Interviewer: A phenylalanine on a loop near the target's N terminus stands out at this site, an aromatic ring set between a serine and an asparagine. The target is a response regulatory domain-containing protein from Pseudomonadota, possibly just one domain of it, with this sequence: MSSLKAELSFNFANASVVMIDASPIFIEVLTGILSGCGFRKMFRCMDLRAGTDIVKTHSVDLVFLDPYCFGDSAYNFVSWMRTERRGQNSAAPVIILTAYTYVRLITAARQCGADYVVAKPFSTQGLLERILYVAESEGRRGELIAPPEVVSSTGSGVEMF

The starting design is an 88-residue minibinder: SEDEEMQKLFNEIEKAFKENDVEKFIELAKEFRRRFGKKKIPGKIGIKLLIFFLVLIFQLLAEGASESEIKKLLDAFKLMFEEKEENQ

A model of the two together, with the target as the first chain:
């Protein structure tokens, strides 16, 4: 018998992934991870229209969606996917990736039919810069000049619903 | 049957994932690889395992988990999904 015993047989080369995110940097990170797993059909969409076009014209096995720049339209997109009767994509897993996880966001994601909500990881550099600014502002009381919230403080970068 | 055993272990992995028990998840995923790495895995199980790993990886990164915790999970992810011809 040949020694070609199937190792763990995850053949992702024919699986299609749609990534909908306004951030080119995070799409690039996700693309690298999935490519390393053997995915070869990845659709990188920077808006919902592009994502909609792919879902209308392709079979999709996995969807990543960051709703941040799209508001309620992102959740309407997921609801639309779930209710497409002729759509082969109505059961495709949808993972919502977000930098800002609020109760209202989680509720909306669940109600629209998303499968998971995941906090979006920041790059190590961006996360470190945010931590340093916060630590310096809080721990440097009495400094003559503290850095202002030049990086759009967590408060202004957080969607309060 | 072996298909039933595979499904049972997958269910345990899914339970550990839902309970957010990362160490148990890693342990069970390695066991899955060991016991069923020579079998054809149903595509839906494969995609779900991938999703579980990705969700946990991103969660640990976002929470600022230690490099050691993240590395353990990444090593299990690579063992599970990385194509290899490793003969050491």
């Amino acid at each position: 018998m040949s020694s070609l015993k199937a190792e763990l047989s995850f053949n992702f080369a024919n699986a299609s992934v749609v990534m909908i995110d306004a951030s080119p940097i995070f799409i690039e990170v996700l693309t690298g991870i999935l490519s390393g797993c053997g995915f070869r059909k990845m659709f990188r969409c920077m808006d919902l229209r592009a994502g909609t076009d792919i879902v209308k014209t392709h079979s999709v096995d996995l969807v990543f969606l960051d709703p941040y720049c799209f508001g309620d339209s992102a959740y309407n997109f997921v609801s639309w996917m779930r209710t497409e009767r002729r759509g082969q994509n109505s059961a495709a897993p949808v993972i919502i990736l977000t930098a800002y996880t609020y109760v209202r966001l989680i509720t909306a994601a669940r109600q629209c039919g998303a499968d998971y909500v995941v906090a979006k990881p920041f790059s190590t550099q961006g996360l470190l810069e945010r931590i340093l600014y916060v630590a310096e502002s809080e721990g440097r009381r009495g400094e003559l000049i503290a850095p202002p919230e030049v990086v759009s403080s967590t408060g202004s970068g957080v969607e309060m619903f | 049957s072996e298909d039933e055993e595979m499904q049972k272990l997958f269910n345990e992995i899914e339970k550990a994932f839902k309970e957010n028990d990362v160490e148990k998840f890693i342990e069970l995923a390695k066991e899955f690889r060991r016991r069923f790495g020579k079998k054809k895995i149903p595509g839906k199980i494969g995609i779900k395992l991938l999703i579980f790993f990705l969700v946990l990886i991103f969660q640990l990164l976002a929470e600022g988990a230690s490099e050691s915790e993240i590395k353990k999970l990444l090593d299990a992810f690579k063992l599970m999904f990385e194509e290899k011809e490793e003969n050491q």

What surrounds that ring?

Designer: That is the target's Phe10. With Phe12 and Phe39, it lines one side of a largely hydrophobic surface that extends over helix and strand residues to Tyr116, Val118 and Pro121. The binder meets it mainly with its third and fourth helices. Every structure and every gain, loss or tie we discuss is computed rather than measured.

Interviewer: The first mutant combines Leu50→Asp and Phe52→Val in the binder. Which way does predicted binding move?

Designer: Sharply downward, and no reliable complex emerges. Leu50, on helix 3, rests against the target's Phe39, while Phe52 only grazes the target's Tyr116. Burying a charge beside an aromatic ring is the likelier problem, but this pair cannot separate the two effects. The starting design stays.

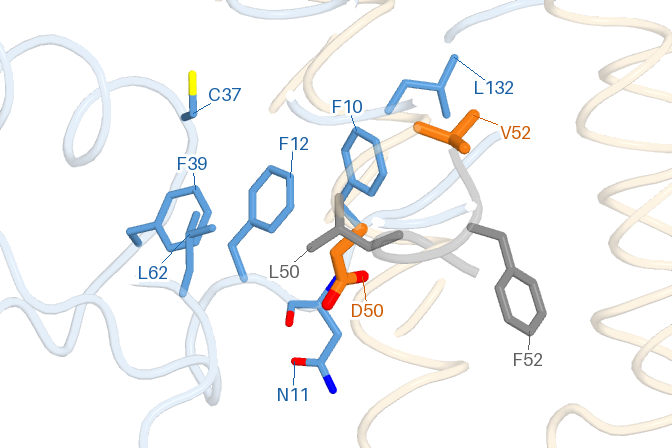
Leu50→Asp and Phe52→Val near the target's Phe10, Phe12, Phe39 and Leu62, with old side chains gray, new ones orange and target residues blue. Throughout, dashed lines are the polar contacts of just the one model drawn; the discussion ignores those that don't recur across predictions.

Interviewer: If we make Asn20→Asp, do we lose predicted affinity?

Designer: No, we gain it. Neither side chain at this binder loop position keeps any contact with the target. The binder shifts, and its Ile41 now meets the target's Ser9, but the contacts don't show why. Asp20 is carried forward in the best design so far.

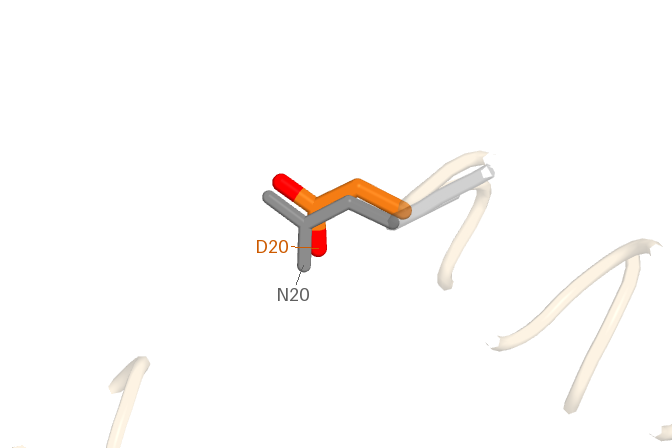
Asn20→Asp, with no target residue near enough to be drawn.

Interviewer: Does Leu50→Asp on its own reduce the binder's predicted affinity?

Designer: Yes, drastically, and again the binder has no dependable placement. So this substitution is enough for a large loss without any change at Phe52. Leucine covers the target's Phe39 with hydrocarbon, whereas aspartate would presumably have to shed water there and get little in return.

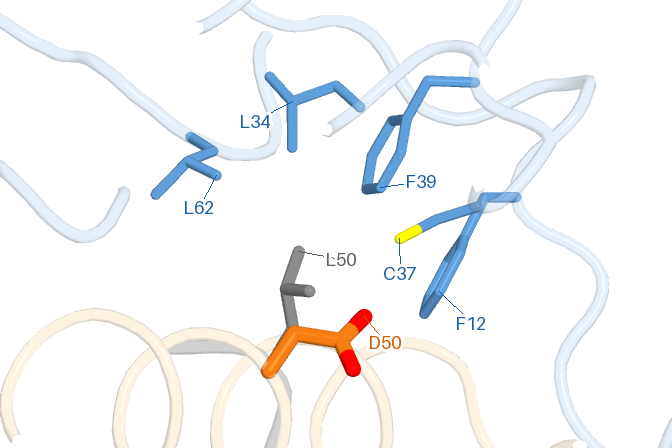
Leu50→Asp laid onto the earlier design's pose, among the target's Phe12, Leu34, Cys37, Phe39 and Leu62.

Interviewer: Does Gly43→Leu improve modelled binding?

Designer: Yes. Glycine, early in helix 3, has no side chain to offer, while leucine reaches the target's Phe12 and Ala15. The binder's Ile47 also picks up the target's Asp61, although Leu49 loses the target's Phe10 and Phe58 loses the target's Ile33. Leucine probably fills unused hydrophobic space, and it generally suits a helix better than glycine. It joins Asp20 in the best design so far.

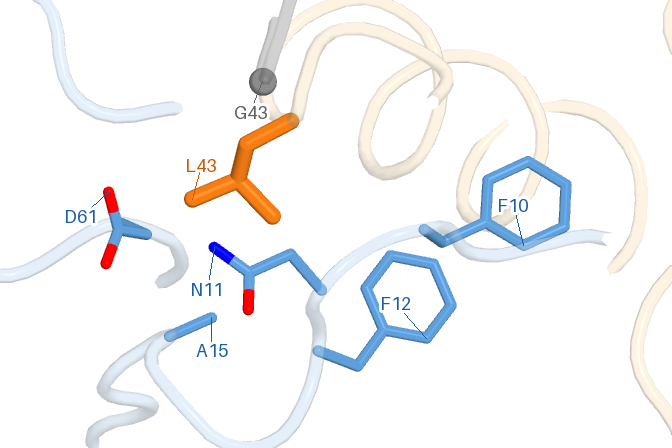
Gly43→Leu beside the target's Phe10, Asn11, Phe12, Ala15 and Asp61.

Interviewer: Is the mutant with Ile51→Arg and Glu83→Leu a predicted upgrade or downgrade?

Designer: A severe downgrade, with no trustworthy bound arrangement. Ile51, on helix 3, nestles among the target's Leu62, Pro93, Ile95 and Tyr116, a nonpolar pocket that seems ill suited to a long, charged arginine. Glu83, in the binder's tail, forms a salt bridge with the target's Arg40, which leucine cannot do. Either change could contribute, and neither is kept.

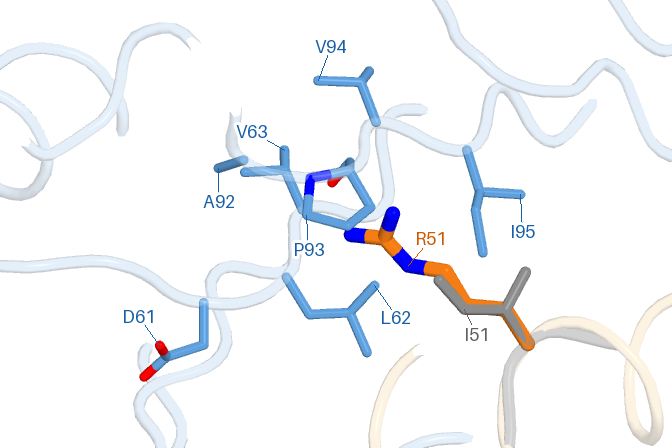
Ile51→Arg laid onto the earlier design's pose, near the target's Asp61, Leu62, Pro93 and Ile95.

Interviewer: For Phe77→His, what is the direction of any computed change in binding?

Designer: Steeply downward. Phe77, on helix 4, lies against the target's Cys37, whereas histidine only brushes the target's Ile33, Cys37 and Val134. The binder moves, regaining contacts with the target's Phe10 and Ile33 but losing ones with Phe12, Val158 and Met160. A smaller, more polar ring is apparently a poor replacement on this hydrophobic patch.

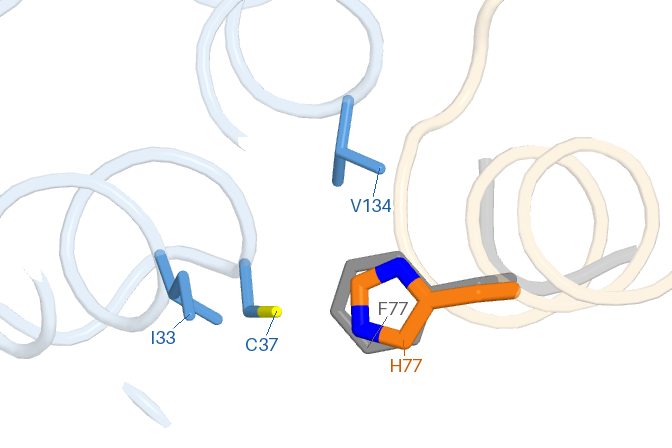
Phe77→His with the target's Ile33, Cys37 and Val134.

Interviewer: If we make Glu83→Arg, is affinity expected to fall?

Designer: No, it is about the same. The salt bridge to the target's Arg40 disappears, and the new arginine just skims the target's Gly36, Cys37 and Gly38. Meanwhile the binder's Leu61 and Leu74 gain contacts with the target's Leu127 and Ile131, respectively. Those may compensate, or the bridge may be worth little. With no clear gain, Glu83 stays.

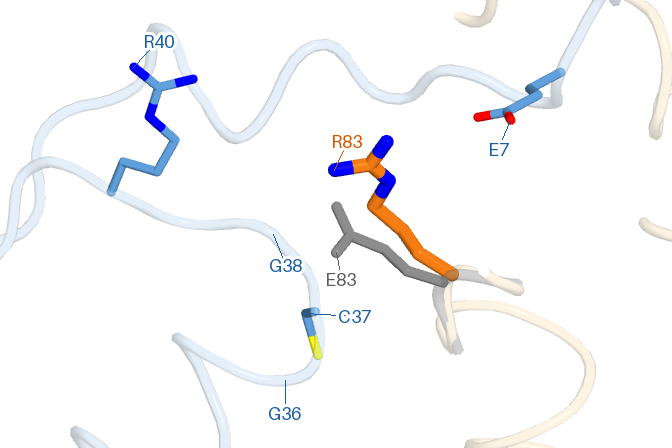
Glu83→Arg near the target's Glu7, Gly36, Cys37, Gly38 and Arg40.

Interviewer: Do Ala62→Pro and Lys71→Val together reduce predicted affinity?

Designer: Yes, they reduce it. Ala62, late in helix 3, has only a glancing contact with the target's Ala119. Proline settles against the target's Pro121, but the binder's Leu61 loses its hold on that same residue. Position 71, on helix 4, stays clear of the target either way. Proline may distort the helix, though valine is also a poor helix former, so the cause is unresolved. Both are dropped.

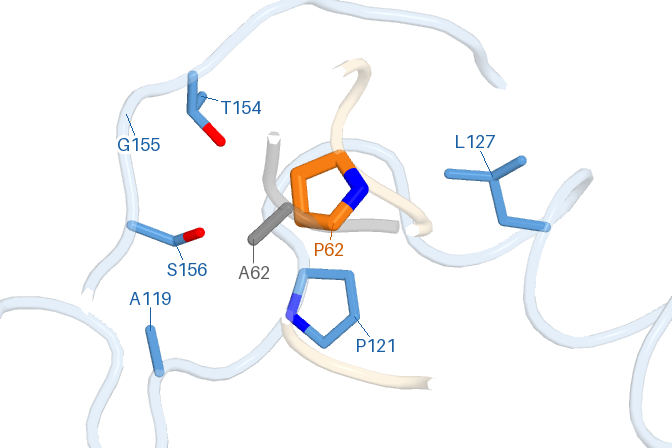
Ala62→Pro near the target's Ala119, Pro121 and Leu127.

Interviewer: Does Leu49→Ala improve predicted binding?

Designer: No, it makes it much worse. In the best design so far, this helix 3 leucine makes only faint contact with the target's Phe10, and alanine makes no steady contact at all. That small loss hardly explains the result. However, the binder shifts, and its Ile47, Val55 and Phe81 lose the target's Phe12, Val158 and Cys37, respectively. Leu49 may brace the binder so that other side chains line up.

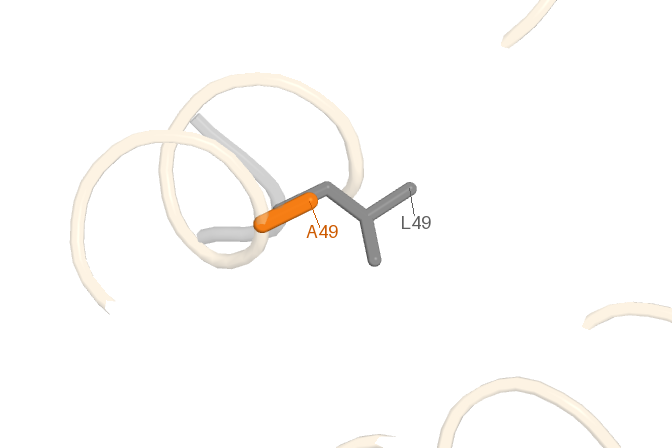
Leu49→Ala with the old binder laid onto the new pose and no target residue close enough to be drawn.

Interviewer: Is Gly46→Arg with Leu74→Met an upgrade or a downgrade in modelled binding?

Designer: A downgrade. Gly46, on helix 3, is just within reach of the target's Phe10 and Phe12. Arginine lies against both and hydrogen-bonds to the backbone of the target's Asn11. On helix 4, methionine gives up Leu74's contact with the target's Val134. The binder repositions, gaining contacts with the target's Phe10 and Phe39 but losing one with Asp61, along with the backbone hydrogen bond between its own Ile41 and the target's Ser9. The gains seem not to repay the losses, though neither substitution can be singled out.

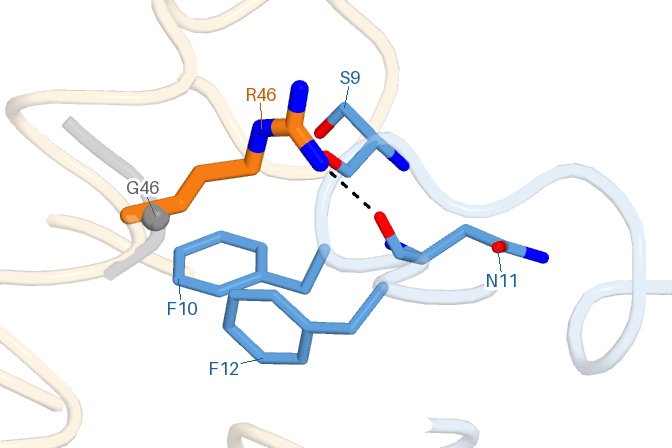
Gly46→Arg alongside the target's Ser9, Phe10, Asn11 and Phe12.

Interviewer: Which way does predicted binding go with Val55→Phe?

Designer: Downward. Valine, on helix 3, fits against the target's Tyr116, Val118 and Val158, and phenylalanine retains only Val118. The binder's Ile47, Ile51 and Gln59 also lose the target's Phe12, Pro93 and Val158, respectively. The ring is probably too bulky here and props the surfaces apart, so Val55 stays.

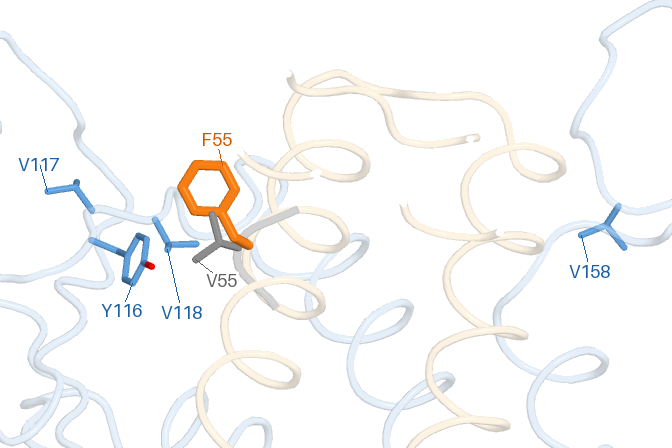
Val55→Phe next to the target's Tyr116, Val117, Val118 and Val158.

Interviewer: If we make Glu63→Lys and Ala76→Glu, do we lose computed affinity?

Designer: No, we gain it. Position 63 on helix 3 and position 76 on helix 4 have no lasting target contact before or after. The binder shifts, and its Glu83 gains a backbone-to-backbone hydrogen bond with the target's Gly36, while its Gln59 leaves the target's Val158. The altered surface charges may act indirectly, but the contacts give credit to neither. Both enter the best design so far, alongside Asp20 and Leu43.

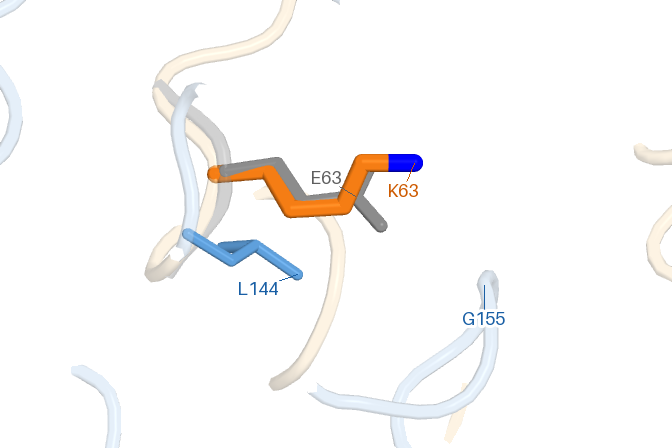
Glu63→Lys with the old binder laid onto the new pose, near the target's Leu144 and Gly155.

Interviewer: Does Asp20→Asn, restoring the original residue, reduce predicted affinity?

Designer: No, it leaves it about as it is. Once again, neither residue engages the target. The earlier benefit of aspartate may depend on the rest of the sequence, and it is weak evidence that this loop needs a negative charge. Asp20 remains, since the reversal brings no clear gain.

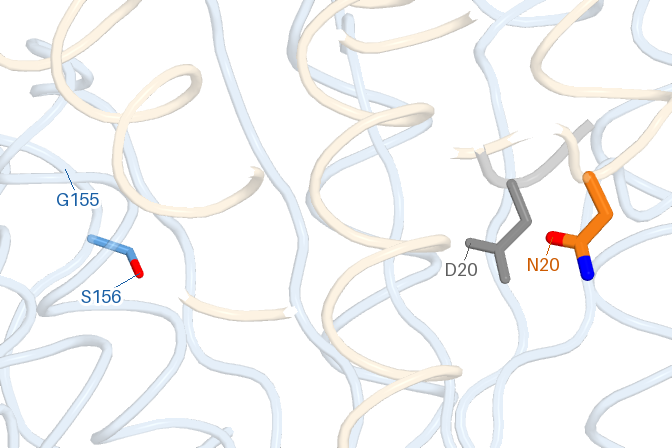
Asp20→Asn with the target's Gly155 and Ser156.

Interviewer: Does combining Leu50→Gln and Glu83→Val improve modelled binding?

Designer: No, it makes it far worse, leaving no credible docked structure. Glutamine puts a polar amide where leucine covers the target's Phe39. Glu83 by now touches the target's Cys37 and Gly38, as well as bonding to Gly36 and Arg40, and valine cannot keep the salt bridge. Since aspartate at position 50 is very damaging alone and arginine at 83 is tolerated, I suspect Gln50 more. Still, both mutants with a hydrophobic residue at 83 fare badly, so valine cannot be cleared.

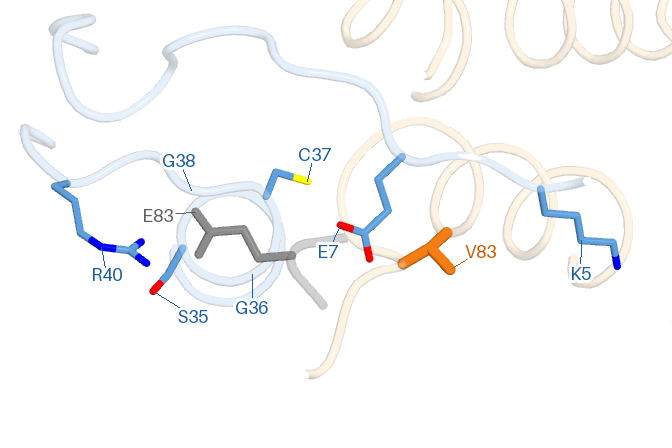
Glu83→Val laid onto the earlier design's pose, near the target's Gly36, Cys37, Gly38 and Arg40.

Interviewer: For predicted binding, is Phe81→Leu an upgrade or a downgrade?

Designer: A large downgrade, and the binder's position becomes uncertain. Phe81, on helix 4, spans the target's Phe10, Phe12 and Cys37. Leucine is also hydrophobic, but it probably lacks the reach and flat face needed to join that aromatic cluster. Phe81 stays.

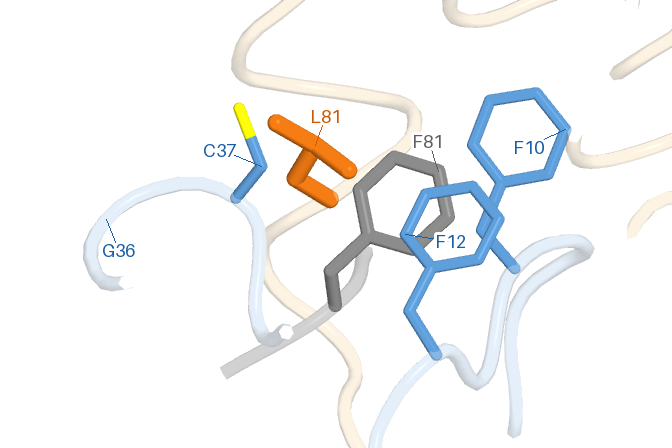
Phe81→Leu among the target's Phe10, Phe12, Gly36 and Cys37.

Interviewer: Which design comes out best overall?

Designer: The one carrying Asn20→Asp, Gly43→Leu, Glu63→Lys and Ala76→Glu. It is predicted to bind far better than the start, with a confidently modelled interface. Its sequence is: SEDEEMQKLFNEIEKAFKEDDVEKFIELAKEFRRRFGKKKIPLKIGIKLLIFFLVLIFQLLAKGASESEIKKLLDEFKLMFEEKEENQ

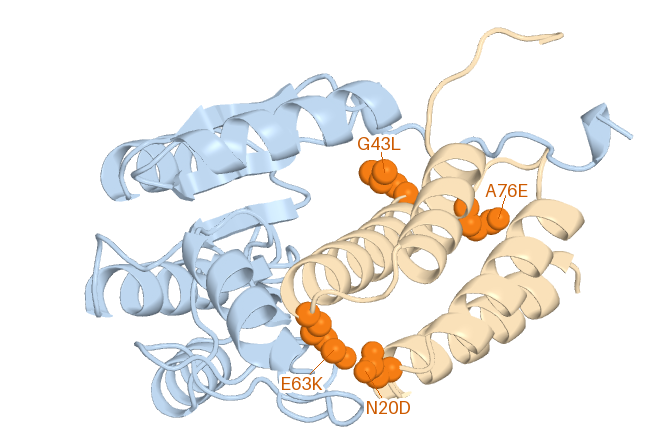
The final complex, with the target pale blue, the binder pale orange and side chains that differ from the start as orange spheres.

Interviewer: What does this target want from a binder?

Designer: The predictions favor a broad, closely fitted hydrophobic face. On helix 3, that means leucine at 43 against the target's Phe12 and Ala15, leucine at 50 over its Phe39, and compact valine at 55 against its Val118. On helix 4, they favor phenylalanine at 77 by the target's Ile33 and Cys37, and at 81 beside its Phe10 and Phe12. Leu49 is worth keeping despite its slight direct contact.

The modelled interface also rests on Ile47 by the target's Phe12, Ile51 in the pocket beside its Ile95, and Phe58 and Leu61 at its Pro121, though none is changed in isolation. At the edges, the binder's Ile41 and Glu83 make backbone hydrogen bonds to the target's Ser9 and Gly36, while the salt bridge to its Arg40 looks dispensable.

The predictions argue against charged or polar groups on the hydrophobic face, extra bulk at 55, smaller side chains at 49 and 81 and, more tentatively, proline at 62. They favor adding hydrophobic contact where there is room, as at 43, while preserving the fit of the side chains around it.